Fitting a nanobody to ribonuclease VapC

The starting design is a 121-residue nanobody that sits against a largely helical face of its target, ribonuclease VapC from Haloarculaceae. All structures and binding outcomes here are computed rather than measured.

Target sequence: MILDACFLIDLLEGDDAAVAKLDEISDDLLVVPTLVYTEVAVGIDPETAAGKRFEEIMDGIPLAPYDGEATRHAVDVQRDLQSRGERIGAVDAMIAGIALARGEPIVTRNAGEFARTPVRVSPY

Starting nanobody: QVQLQESGGGLVQPGGSLRLSCAASGRVDNIIASSWFRQAPGKEREFVATALRWRGLIFYADSVQGRFTVSRDNAKNTVYLQMNSLKPEDTAVYYCAIYLRLDDGSPETYWGQGTQVTVSS

The two are predicted to dock like this:
Amino acid sequence: MILDACFLIDLLEGDDAAVAKLDEISDDLLVVPTLVYTEVAVGIDPETAAGKRFEEIMDGIPLAPYDGEATRHAVDVQRDLQSRGERIGAVDAMIAGIALARGEPIVTRNAGEFARTPVRVSPY
Amino acid sequence: QVQLQESGGGLVQPGGSLRLSCAASGRVDNIIASSWFRQAPGKEREFVATALRWRGLIFYADSVQGRFTVSRDNAKNTVYLQMNSLKPEDTAVYYCAIYLRLDDGSPETYWGQGTQVTVSS
């Protein structure tokens, strides 16, 4: 299960849908894309309680890299969408590439961002 | 059916302490998380703390970190919020939320009625 930025942010704020989703997937292998880690962590001061909570959550969750295979998938996804005038955000295409390289669904509130991609979505 | 009973609110001087309780009754066999929220007059409801079943992890809002502590009595299905070093800005109605996994696997959230906390000289 690949966790996206909105899920991590919602979880840190005690969002009931995110809390319920975490319980549902608690026995699955959870991974966070390196890009997602960067996006969330930049917005959090590490010296605050939120920063320490984020570190506690991330402890024991592997980072999924944006490697060569993920990159090739991201290019394929965005080229296909672009040919139809349906480009998505560059970061979302990269996350889709990671998900496709791993063959795993994305846990997201934003199912619409991935709906036109071959990525499986596990919405919350 | 699930019912929540919040208690422990009141009037306290700055620097004082209060302990809020949230007792869940009814069909509460599968509590997956519990939270405290608060709402000051004219403001939106804000997050205070969440206790997850997942890894026993507990989160606090920055504004209360180090002053507030969540604890649970699973035998009584009760969640506590110990509030120390209270400040006037902690004045609000405090709401308990209990997150359940129902028998059919669906999630449900139950909210208490709220308890007033007033911090004033």

Numbering runs sequentially along each chain, with no antibody scheme. In the binder's CDR2 loop, L52, W54, L57 and F59 cover a mostly hydrophobic patch that includes target V19, L22, I57 and I61. Binder I32, in CDR1, rests on target A20 and D23, while binder R53 and R101 form salt bridges to that same aspartate. From CDR3, Y99 and T109 meet target D16.

1. Is Y99G with R101Y a good idea or a bad idea for binding? Prediction: a bad idea; modelled binding drops sharply. Binder Y99 lies against target D16 and V19 and hydrogen bonds to the G14 backbone, while binder R101 pairs with target D23. Glycine removes the ring, tyrosine removes the charge, and the variant cannot be placed reliably on the target. Either loss could be responsible.

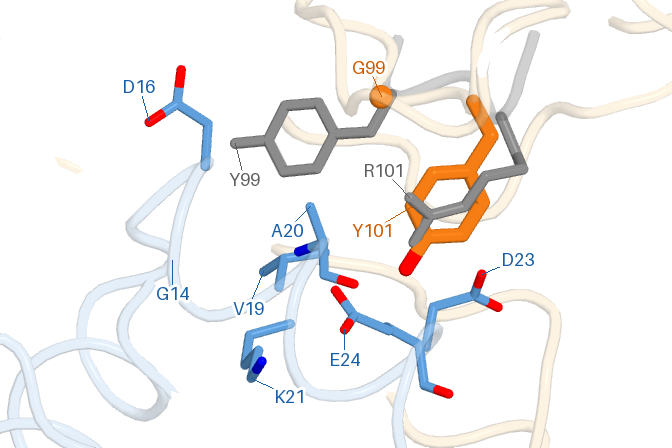
Y99G and R101Y overlaid on the earlier pose near target G14, D16, V19 and D23, with old side chains gray, new ones orange and target residues blue. Each close-up shows one of several predicted models, with close polar atoms joined by dashes; the text goes by what most predictions agree on, which may be fewer bonds.

2. Would L52K make the binder better? Prediction: probably not; it looks far worse. The CDR2 leucine touches target V19, and with lysine there is no dependable binding arrangement. A likely reason is the cost of burying a charge beside a hydrophobic surface. The starting design remains the running best.

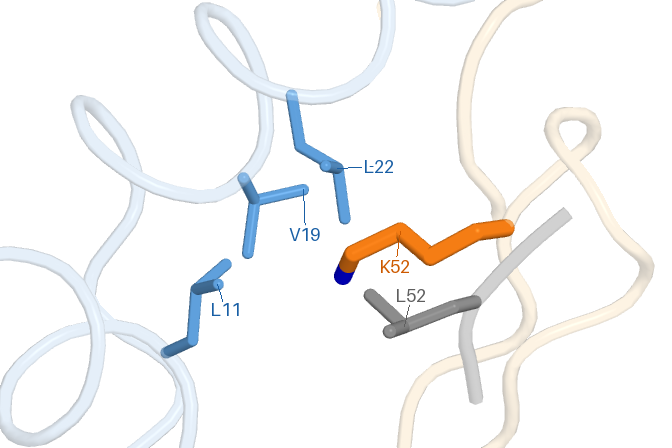
L52K beside target L11, V19 and L22.

3. Does I32V tighten or loosen the modelled complex? Prediction: it tightens it. The shorter CDR1 side chain keeps its contact with target D23 and lets go of A20. Elsewhere, binder F59 gains target E56 and binder P107 gains target D16, while binder L52 eases off target V19. A small resettling may help, but no single contact explains the gain. I32V joins the running best.

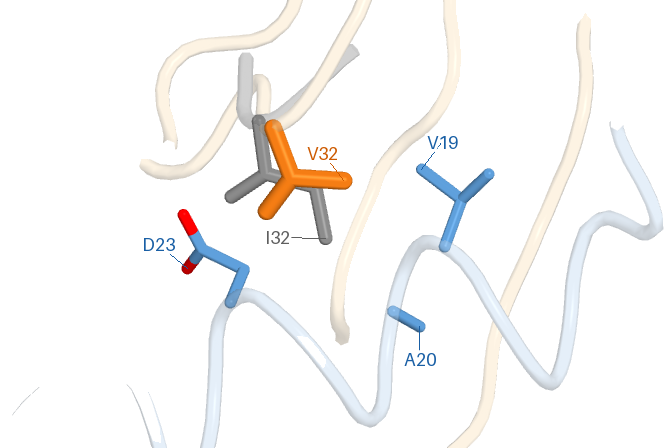
I32V with target V19, A20 and D23.

4. Would the T109R variant bind less well than the running best? Prediction: yes, far less well. In CDR3, threonine's hydrogen bond to target D16 becomes an arginine salt bridge, which sounds attractive. However, binder W54 loses target I57 and binder F59 loses target E56, even as other contacts form. Accommodating the long arginine may disturb the wider fit, and T109 stays.

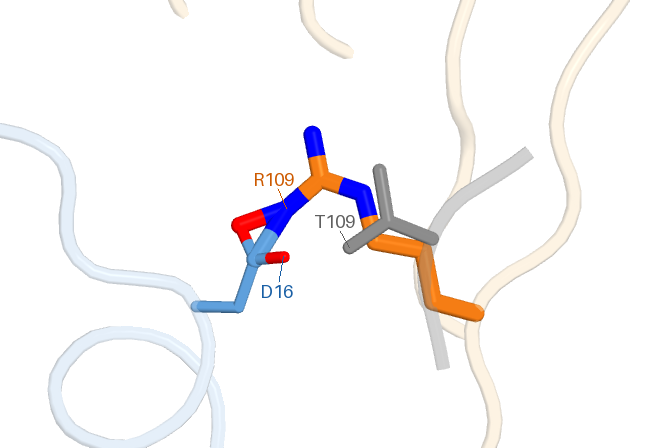
T109R next to target D16.

5. How about F59W with R101K: good or bad for binding? Prediction: bad; computed affinity falls steeply. In CDR2, the tryptophan keeps phenylalanine's contacts with target R53 and I57 and hydrogen bonds to E56. In CDR3, the lysine only grazes target A20, D23 and E24, and arginine's salt bridge to D23 is gone. That loss is a plausible cause, though neither substitution is tested alone.

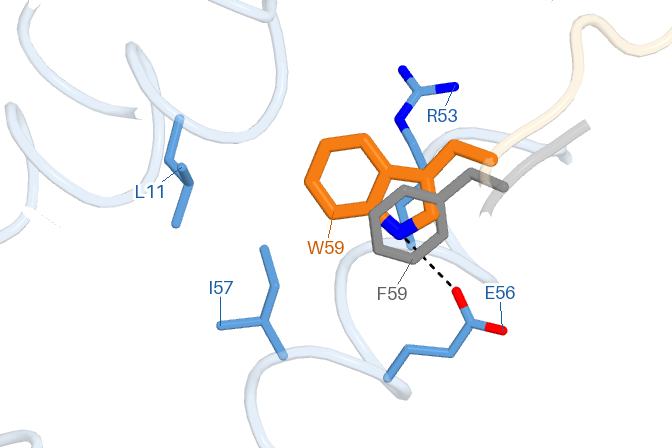
F59W among target L11, R53, E56 and I57.

6. Would L52W with P107S improve the binder? Prediction: probably, yes. In the running best, L52 hardly reaches the target, whereas tryptophan spreads across target L11, V19, L22 and I57. In CDR3, serine gives up most of proline's contact with target D16 and A17, and binder R101 loses its salt bridge too. Filling the hydrophobic patch may outweigh these losses, but the gain belongs to the pair. Both substitutions are carried forward.

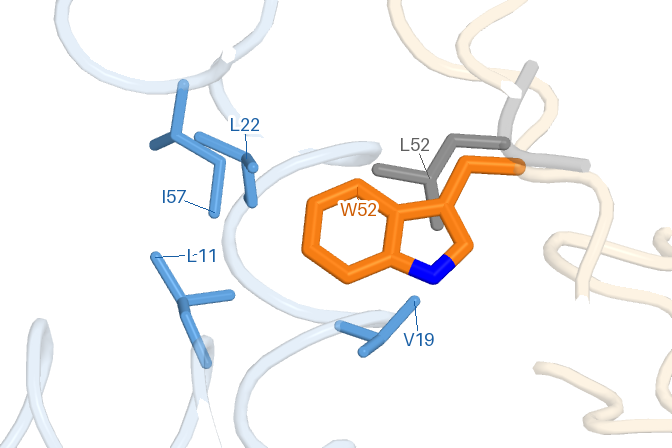
L52W with target L11, V19, L22 and I57.

7. Do G56D and T109R together tighten or loosen the modelled complex? Prediction: they loosen it greatly. Binder G56, in CDR2, has no lasting target contact, while binder T109 hydrogen bonds to target D16. The variant has no trustworthy placement, so its contacts cannot be read. Aspartate might strain the loop, but T109R alone is already costly in variant 4.

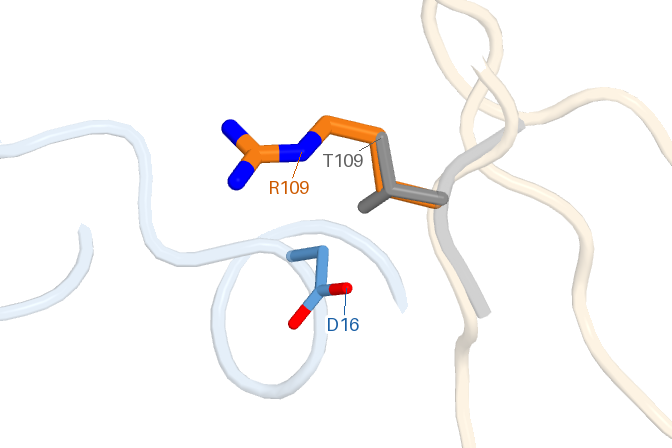
T109R near target D16, with the variant overlaid on the earlier pose.

8. Would T109R alone, now alongside W52 and S107, bind less well than the running best? Prediction: yes, much less well. Again a salt bridge replaces the hydrogen bond to target D16. Binder Y99 also moves its hydrogen bond from the backbone of target G14 to that of D16, suggesting that arginine and tyrosine compete for room. The running best keeps threonine.

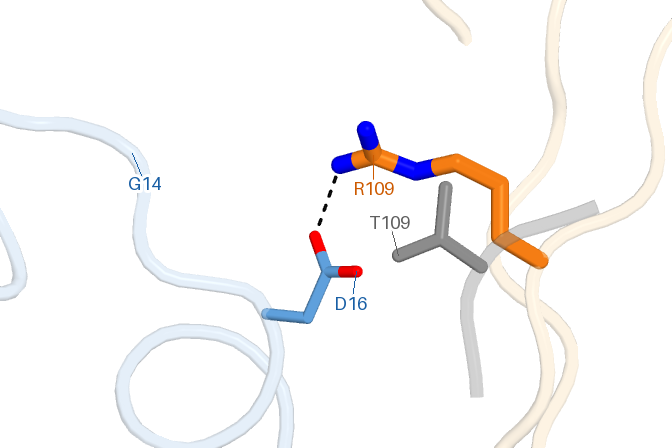
T109R with target G14 and D16.

9. Is pairing W54V with T109R a good move for binding? Prediction: a bad one; expected binding drops a long way. Binder W54, in CDR2, covers target L22, S26 and I57, a span that valine is probably too short to match. The threonine that bonds to target D16 is also replaced, and no convincing complex emerges. Valine's share of the damage cannot be separated from arginine's.

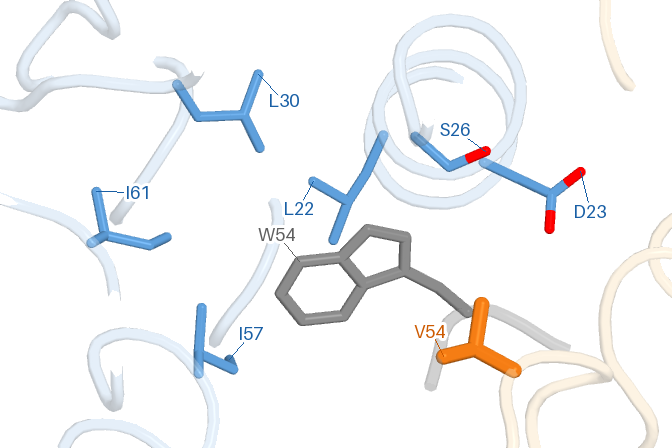
W54V overlaid on the earlier pose near target L22, S26, I57 and I61.

10. Would R55K with S107K make a better binder? Prediction: probably not; it looks much worse. Binder R55, in CDR2, hydrogen bonds to the backbone of target D59, while binder S107 only skims target D16, A17 and A20. With both lysines, the nanobody's position becomes uncertain. Lysine may be a poor stand-in for arginine's broad hydrogen-bonding tip, or it may not fit at 107.

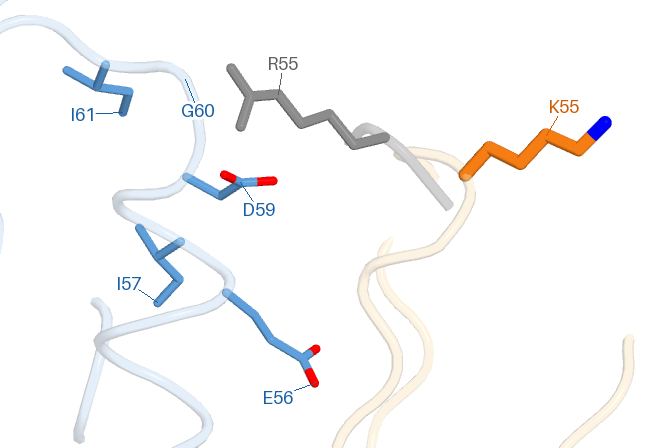
R55K overlaid on the earlier pose near target E56, I57 and D59.

11. Does Y99R with S107T tighten or loosen the computed complex? Prediction: it loosens it. Arginine preserves tyrosine's hydrogen bond to target G14 and adds a salt bridge to D16, but loses V19. Threonine settles against target A20, which serine only brushes. Hydrophobic contact with V19 may matter more than the added charge pair, although the two substitutions are not separated.

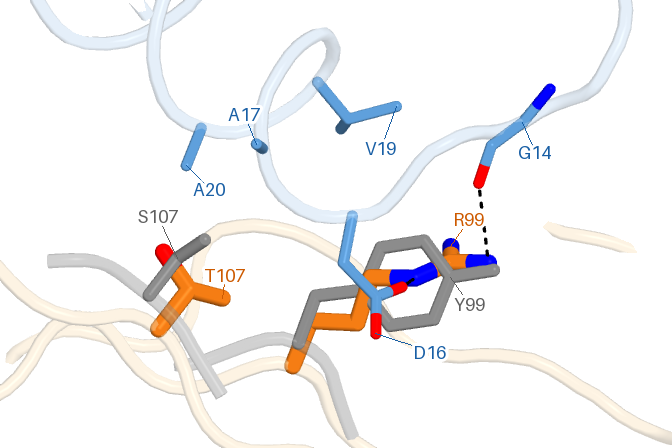
Y99R and S107T with target G14, D16, V19 and A20.

12. Would the variant with Y99I and T109R bind less well than the running best? Prediction: no, it would bind better. Isoleucine gives up the hydrogen bond to target G14 but stays against D16 and V19, and arginine trades threonine's hydrogen bond for a salt bridge to D16. Only Y99I distinguishes this from variant 8, so the smaller hydrophobic side chain plausibly makes room for the arginine. Both substitutions enter the running best.

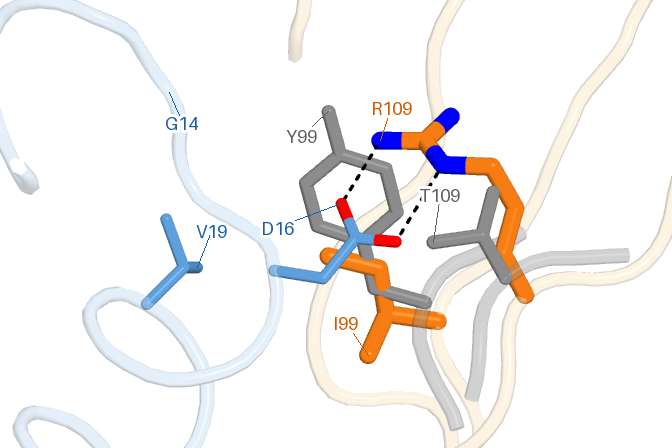
Y99I and T109R with target G14, D16 and V19.

13. W52L with R109N: good idea or bad idea? Prediction: bad idea; modelled binding falls sharply. Leucine retains target V19 but loses tryptophan's reach to L11, L22 and I57. Asparagine holds target D16 with a hydrogen bond in place of the salt bridge. Reduced hydrophobic coverage and the lost charge pair could both contribute, and neither substitution is kept.

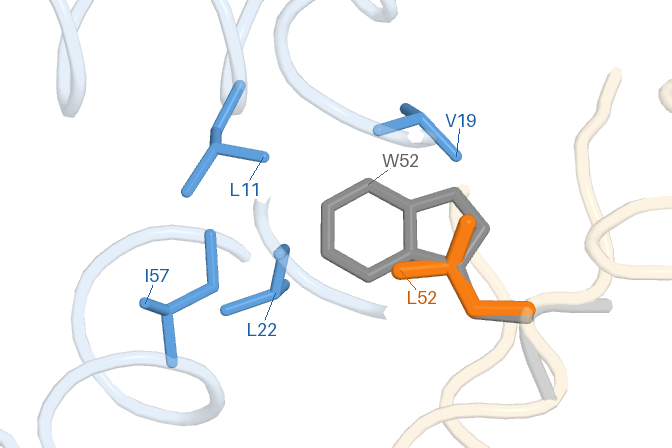
W52L beside target L11, V19, L22 and I57.

14. Would V32R with I99V make the binder better? Prediction: probably not; it looks far worse. Binder V32 touches target V19 and D23, and binder I99 touches target D16 and V19. The variant finds no reliable seat on the target. Arginine may be too bulky at 32 despite the nearby aspartate, or valine too short at 99.

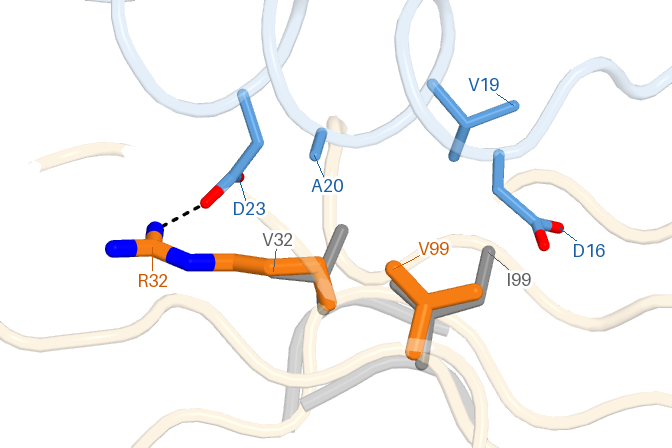
V32R and I99V with target D16, V19, A20 and D23.

15. Does V32I with S106R tighten or loosen the modelled complex? Prediction: it tightens it. Isoleucine keeps valine's contacts with target V19 and D23 and adds A20. At binder position 106, in CDR3, neither residue makes steady contact, although arginine could be drawn to this acidic target from a distance. Since variant 3 favors valine, either the preference has shifted with the surroundings or S106R supplies the gain. Both are kept.

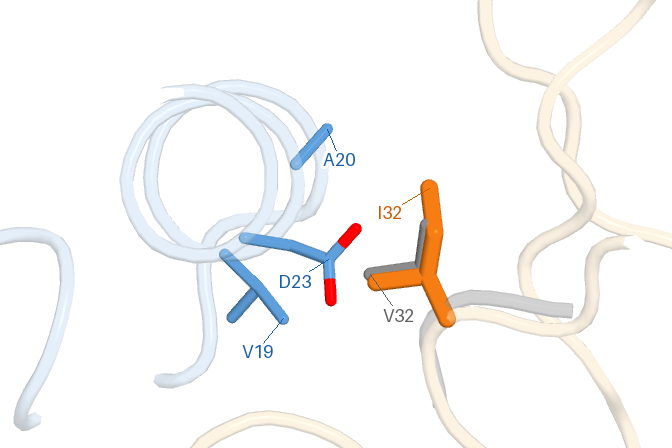
V32I beside target V19, A20 and D23.

Variant 15 is the best design overall, with a confidently modelled interface and far better predicted binding than the start. It carries L52W, Y99I, S106R, P107S and T109R, with position 32 back at isoleucine.

Final nanobody: QVQLQESGGGLVQPGGSLRLSCAASGRVDNIIASSWFRQAPGKEREFVATAWRWRGLIFYADSVQGRFTVSRDNAKNTVYLQMNSLKPEDTAVYYCAIILRLDDGRSERYWGQGTQVTVSS

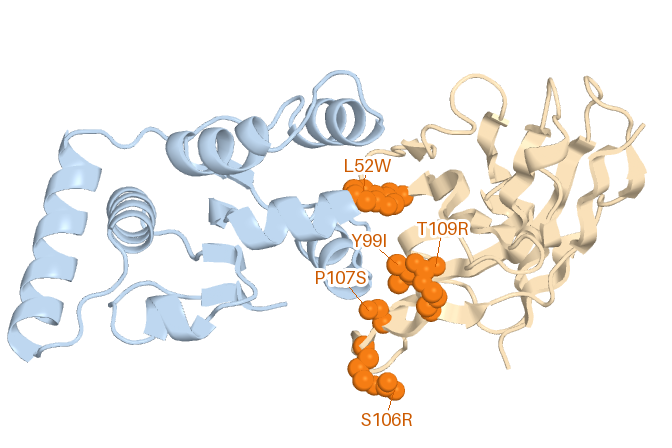
The whole final complex, with the target pale blue, the binder pale orange and side chains that differ from the start as orange spheres.

The predictions favor a binder with a hydrophobic center and charged partners around it. Large aromatics at binder positions 52 and 54 cover the patch formed by target L11, V19, L22, I57 and I61, supported by binder L57 and F59. Branched hydrophobic residues suit the area around target V19: isoleucine or valine at binder 32, and isoleucine at 99. Binder R53 and R101 pair with target D23, and binder R55 holds the target backbone around D59. Binder R109 pairs with target D16, but is favored only alongside I99.

The predictions disfavor lysine at binder 52 and arginine at 109 beside tyrosine at 99. Less certainly, because the evidence comes from paired substitutions, they also argue against shrinking W54, replacing R55 or R101 with lysine, and putting arginine at 32 or 99. On this target, a new salt bridge appears to help only when the packing around it can accommodate it.